Side-chain replacements in a minibinder against an amidohydrolase

The target is an amidohydrolase family protein from Actinomycetes.

Target sequence: MIIDSHVHVWDLERAPYDWPDASVPQIHRTMAVADLGPTLDAHGIEGVVLVQAADTAADTDNMLDQARRDPRVRGVVGWADLGARPDAFAEQFGALRRKPAIVGLRNLMHVKGSRGWILGDHQVENVAQVARAGLPLDVVTSAHDELSDIVRLRDRVADLRIVLDHLGKPPVGGSAQGRREWRAALADVAADERSVAKLSGLSSSVGPLDAWTPAQIEPFIDDALDVFGPDRLMYGGDWPVVILAGGYERASSAIAEAISSLGEDERAAVLGATAARVYGL

Starting binder sequence: SELEKVKADFLAEYKAAEDAGDEILALAVAYLEFSELQKIADAHEKEKKKYGLSGSSSAKKKDAKIAEIKAIIIPGFNKYQEKHKDKFVH

Predicted starting complex, target first:
């Protein structure tokens, strides 16, 4: 079973979004799973995990509605406010957990305007509630130097299961030193065997549309395979953001080529089994 | 030609956005014109494969023009994308 572990949807009439905005007109429209349907069918992808696109209840409610209407949605990584007072978070998170489609949680920690936001007293206590519930936490960074915050968070919260989105946004197209720094930071995240990562969002790290090449992303995928192994990596399409980087087919083909030398069971792990295990799909 | 239209539209609209101090519009212009260029490039690749034209002088000239226009649009996008890069990560 092939699963895309990282797909966004948004309904611009239902929820507010700081992004997408007018700077990205190709995707600045309502996007639903049905819009991706023909592409999923063409690639033999049987299921998707939807991931929050905004820190709002309305964004998560839209994803839950998509999950009720489309059997291709196998799980929803939703939003509850990790910055809220612990009692308020407990109420919000408790309500969210009762929804059968919820398989994890994420906040857009990288856009909060300060480094280390996730390490605040409320955030650490609220993440501890997520860990005690047995749910994974997706973490998203915009640069590899933010990965030390993820390691510090894990060190403060017992039994935390981290899903690192987009390999922590490696410096694709950058220097050899940048790659070494990123790889060292990635290894620190992977030192806890409960941490996993998504092979996703790599094409957008270089620039617009088809400016990237498979050769530019392949070394980072190789590094991730070395650091995590295939049982701790999962494929993600990052649609519809990937439209800005040349589209789903080009990005998914580059991932498929980069893992083509793996054994059949190892490819099956990356392409589906890891996501199914991590999210309980 | 459709390639010259993409180039001309980018140069005019991107300059207008920069003159207005509108970085969001400049990014939008770069995305829209690059998307149009990609449609032309995809159709060109399909035609080359269908008729076996990849080595022809005409196909190489069109390849060079597409590359020229990419080399104009991509730096224009990158100029402002870096300031806004956190927003593009999802």
């Amino acid at each position: 079973m092939i699963i895309d572990s990282h797909v966004h949807v948004w309904d611009l009439e239902r929820a507010p979004y700081d992004w997408p905005d007018a700077s990205v007109p190709q995707i600045h429209r309502t996007m639903a799973v049905a819009d991706l349907g023909p592409t999923l069918d063409a690639h033999g992808i049987e299921g998707v995990v939807l991931v929050q696109a905004a820190d709002t209840a309305a964004d998560t409610d839209n994803m839950l509605d998509q999950a009720r209407r489309d059997p291709r949605v196998r799980g929803v990584v939703g939003w509850a406010d990790l910055g809220a007072r612990p009692d308020a978070f407990a109420e919000q998170f408790g309500a969210l957990r009762r929804k059968p489609a919820i398989v994890g949680l994420r906040n857009l920690m990288h856009v909060k305007g300060s480094r280390g936001w996730i390490l605040g007293d409320h955030q650490v206590e609220n993440v501890a509630q997520v860990a005690r519930a047995g749910l994974p936490l997706d973490v998203v960074t915009s640069a590899h130097d933010e990965l030390s915050d993820i390691v510090r968070l894990r060190d403060r919260v017992a039994d935390l299961r981290i899903v690192l989105d987009h390999l922590g946004k490696p410096p694709v197209g950058g220097s050899a030193q940048g790659r070494r720094e990123w790889r060292a930071a990635l290894a620190d995240v992977a030192a806890d065997e409960r941490s996993v990562a998504k092979l996703s969002g790599l094409s957008s790290s270089v620039g617009p549309l088809d400016a990237w090449t498979p050769a530019q992303i392949e070394p980072f995928i190789d590094d991730a395979l070395d650091v995590f192994g295939p049982d701790r990596l999962m494929y993600g399409g990052d649609w519809p953001v990937v439209i800005l980087a040349g589209g789903y087919e080009r990005a998914s083909s580059a991932i498929a080529e980069a893992i083509s030398s793996l054994g059949e069971d190892e490819r099956a792990a990356v392409l589906g089994a890891t996501a199914a295990r991590v999210y309980g799909l | 030609s459709e390639l010259e239209k993409v180039k001309a539209d980018f140069l005019a609209e991107y300059k207008a956005a920069e003159d207005a101090g509108d970085e969001i519009l400049a990014l939008a212009v770069a995305y829209l014109e690059f998307s149009e260029l990609q449609k032309i490039a995809d159709a060109h690749e399909k035609e080359k494969k269908k008729y076996g034209l990849s080595g022809s002088s005409s196909a190489k000239k069109k390849d060079a023009k597409i590359a020229e226009i990419k080399a104009i649009i991509i730096p224009g996008f990158n100029k402002y994308q870096e300031k806004h890069k956190d927003k593009f990560v999802h």

Every structure and outcome here is a computed prediction, untested by experiment.

The first design changes the binder from S to Q at position 35, in helix 2, and from K to R at position 87, in helix 3. S35 only grazes target Q26, while K87 lies against target W19 and forms a salt bridge with D21. This variant probably binds worse, by prediction, so the start remains the current lead. It cannot be placed reliably on the target. Arginine keeps the charge and may have the wrong shape, but either replacement could be responsible.

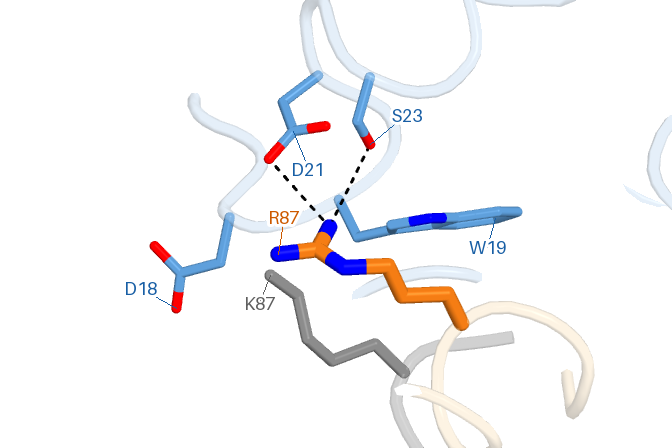
K to R at position 87, with the old side chain gray, the new one orange, and target residues including W19 and D21 blue. Here and below, any dashes link polar atoms that lie close in one sampled model; the description keeps to bonds found in a majority of the models.

Next is Q to Y at position 81, in helix 3, where the glutamine makes no consistent contact. In the model, this variant looks like a better binder, and it becomes the current lead. The tyrosine rests against target G207, so its broad ring probably reaches a loop that the glutamine leaves uncovered.

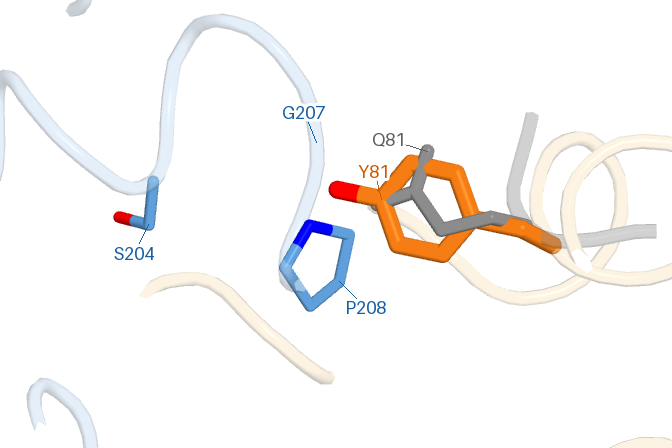
Q to Y at position 81, beside target G207 and P208.

F to L at position 88 alters a helix 3 residue nestled against target W19, V24 and L244. Predicted binding is impaired, and the phenylalanine stays. Leucine retains only W19, which suggests that it is too small to span this hydrophobic patch.

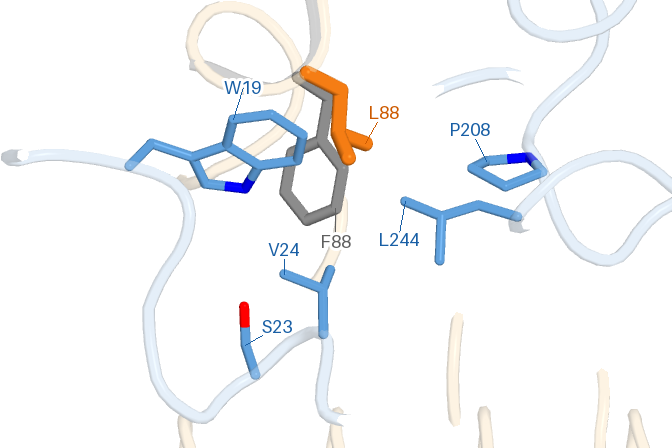
F to L at position 88, among target W19, V24 and L244.

Another design combines I to F at position 24 with L to P at position 32, both in helix 2. I24 sits against target A22 and S23, and L32 against target P25. Computed binding suffers badly, and neither replacement is kept. No dependable pose emerges. Proline lacks a backbone NH and could disrupt the helix, though the bulkier phenylalanine may also contribute.

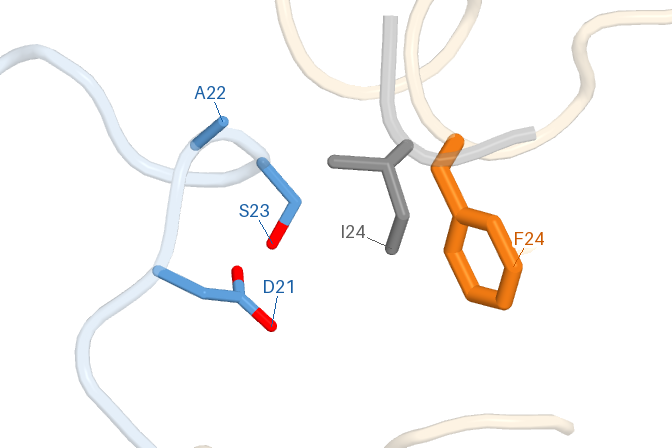
I to F at position 24, near target A22 and S23.

In helix 3, I to L at position 74 comes with D to L at position 86. I74 brushes target L209. D86 hydrogen-bonds to target H110 through the backbone, and both touches and hydrogen-bonds to target S142. The variant is expected to bind far worse, leaving the current lead in place. Its position on the target is uncertain. Leucine cannot offer the serine a side-chain hydrogen bond, a plausible cost that cannot be separated from the change at 74.

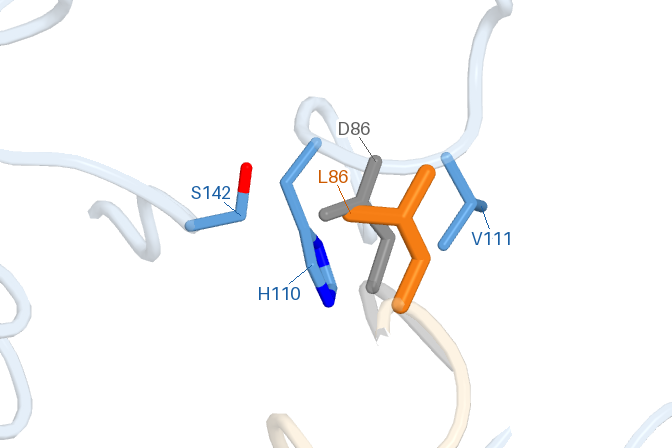
D to L at position 86, with target H110 and S142.

A to N at position 28 enlarges a helix 2 residue tucked against target S23 and P25. As modelled, this looks like a worse binder than the current lead and is dropped. The asparagine meets target V24 and hydrogen-bonds to Q26, but the binder shifts. Its L25 picks up target S23 and P25, its Y31 trades target V24 for A245, and its I24 and L27 lose target A22 and S23, respectively. The helix apparently has to move to accommodate the larger side chain.

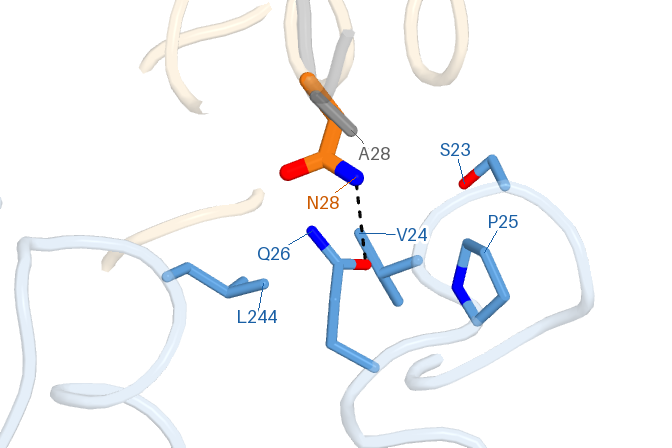
A to N at position 28, near target S23 through Q26, with the old binder laid onto the new pose.

V to Q at position 89 falls in the binder's terminal loop. The valine fits against target H110, S142 and K169, with a backbone hydrogen bond to H110. Predicted binding is severely impaired, so valine is retained. The model finds no convincing placement, perhaps because a long polar side chain fits poorly where a compact, branched one sat.

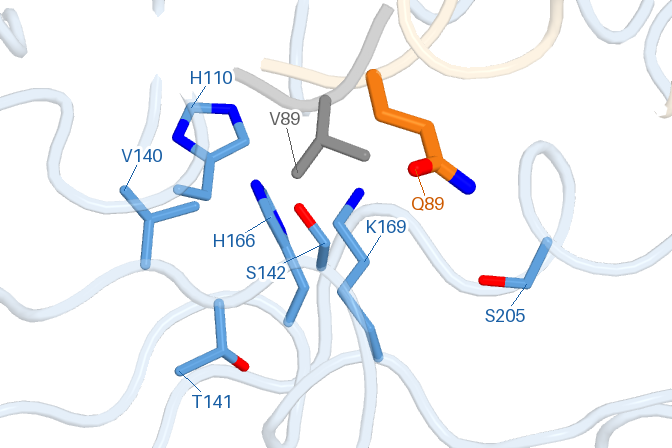
V to Q at position 89, among target H110, S142 and K169.

With A to L at position 28, the methyl group facing target S23 and P25 becomes a larger hydrophobic group. Modelled binding suffers greatly, and the current lead stands. There is no trustworthy pose to inspect, but with both polar and nonpolar replacements losing here, size is the likely problem.

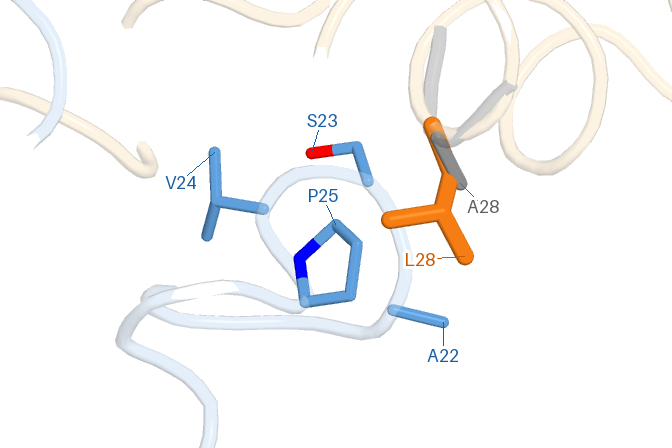
A to L at position 28, near target S23 and P25, with the variant laid onto the earlier design's pose.

The next design pairs Y to A at position 31, in helix 2, with F to H at position 88. Y31 contacts target V24, Q26, L209 and L244 and has a backbone hydrogen bond to Q26, while F88 covers target W19, V24 and L244. The prediction is that this variant probably binds worse, and it is set aside. A31 keeps just the backbone bond, and H88 touches only target W19. Lost hydrophobic contact is a reasonable explanation, though each replacement's share is unknown.

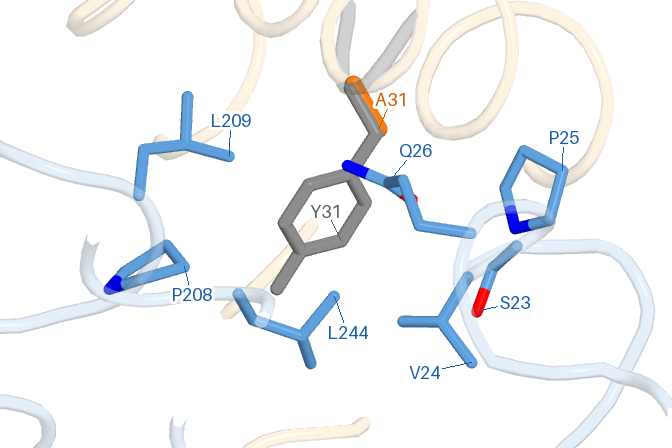
Y to A at position 31, with target V24, Q26, L209 and L244.

A to E at position 28 is then combined with S to T at position 35. The alanine adjoins target S23 and P25, and the serine has no persistent partner. Computationally, this looks like a far worse binder than the current lead, and neither replacement carries forward. No clear pose results. Crowding by glutamate would match the other results at 28, but its charge or the threonine could matter too.

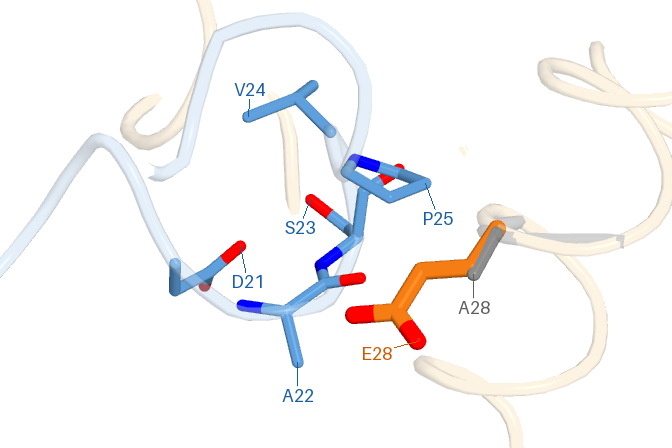
A to E at position 28, near target D21, S23 and P25, with the variant superimposed on the earlier design's pose.

Y to N at position 31 comes with F to Y at position 77, in helix 3. Y31 leans on target V24, Q26, L209 and L244, and F77 on target P208 and L209. Predicted binding is improved, and both join Y81 in the current lead. N31 gives up the hydrophobic contacts but still touches target Q26, keeps the backbone bond to it, and adds hydrogen bonds to Q26 and the S23 backbone. Y77 keeps the phenylalanine's partners. The new bonds may outweigh the lost packing, although neither replacement is tested alone.

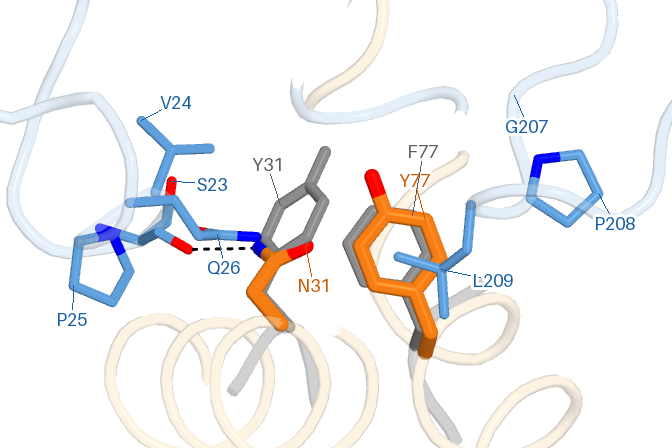
Y to N at position 31 and F to Y at position 77, with target S23, Q26, P208 and L209.

On this background, A to I at position 28 accompanies F to L at position 88. A28 still meets target S23 and P25, and F88 target W19, V24 and L244. Expected binding suffers heavily, and both are discarded. The binder has no well-defined placement. Extra bulk at 28 and leucine at 88 have each fared poorly alone, so both probably contribute.

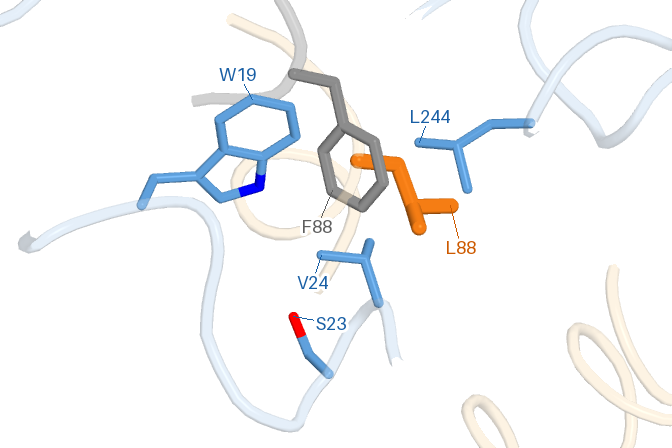
F to L at position 88, beside target W19, V24 and L244.

A to G at position 28 removes the methyl group lying against target S23 and P25. This variant probably binds better, according to the model, and becomes the current lead. Glycine only skims target A22, S23 and P25, so added contact at this position does not explain the gain. It usually destabilizes a helix, but relief of crowding against the target loop may be worth that price.

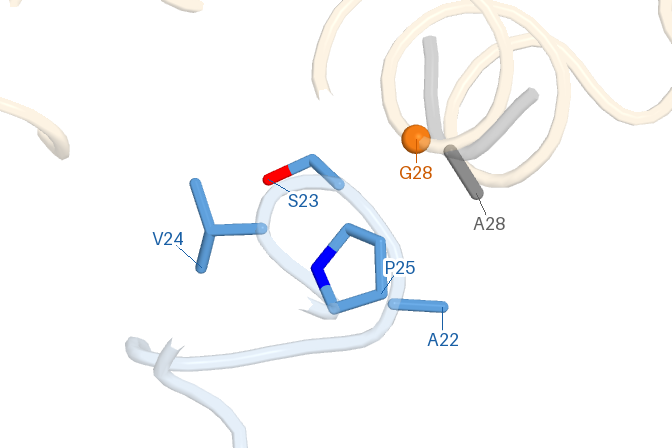
A to G at position 28, facing target A22, S23 and P25.

L to Y at position 32 changes a residue now in only glancing contact with target P25 and Q26. In the prediction, it looks like neither a better nor a worse binder, and the current lead keeps its leucine. Tyrosine touches the same residues just as lightly, suggesting a peripheral position with room for a ring and little to gain from one.

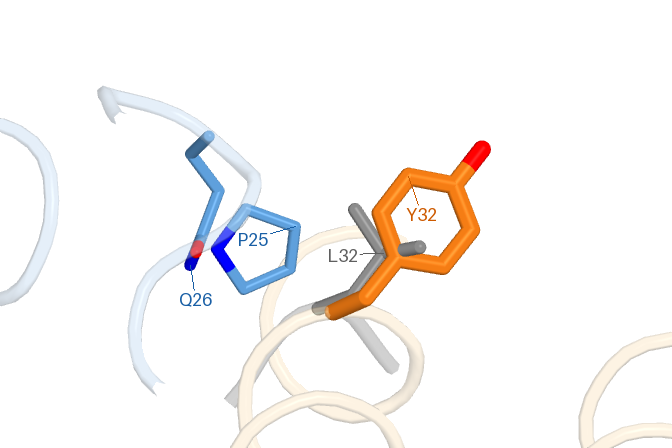
L to Y at position 32, near target P25 and Q26.

The best design overall carries A to G at position 28, Y to N at position 31, F to Y at position 77 and Q to Y at position 81. It is predicted to bind far better than the start, with a confidently modelled interface.

Final binder sequence: SELEKVKADFLAEYKAAEDAGDEILALGVANLEFSELQKIADAHEKEKKKYGLSGSSSAKKKDAKIAEIKAIIIPGYNKYYEKHKDKFVH

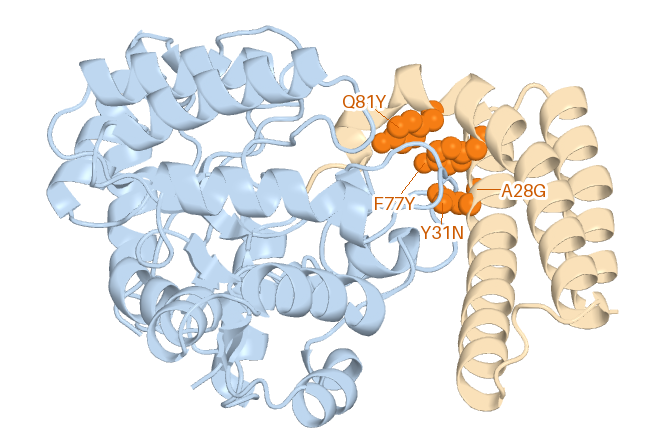
The final complex, with the target pale blue, the binder pale orange, and side chains that differ from the start as orange spheres.

Against this target, the predictions favor an intact binder C-terminus: D86 hydrogen-bonding to target S142, K87 pairing with target D21, the F88 ring spanning target W19, V24 and L244, and compact V89 against target H110, S142 and K169. Binder H90, never varied, adds backbone hydrogen bonds to target H6, H8 and R106. The target loop from G207 to L209 appears to suit aromatic and hydrophobic side chains, supplied by binder F34, I74, Y77 and Y81.

Along the target loop from A22 to Q26, the predictions favor a close-fitting helix, with binder I24 and L27 making contact, glycine at 28, and a hydrogen-bonding asparagine at 31, at least alongside Y77. Position 32 accepts leucine or tyrosine. They argue against side chains larger than alanine at 28, a smaller one at 88 and glutamine at 89, and, on the evidence of paired replacements only, against proline within helix 2 or a nonpolar residue at 86.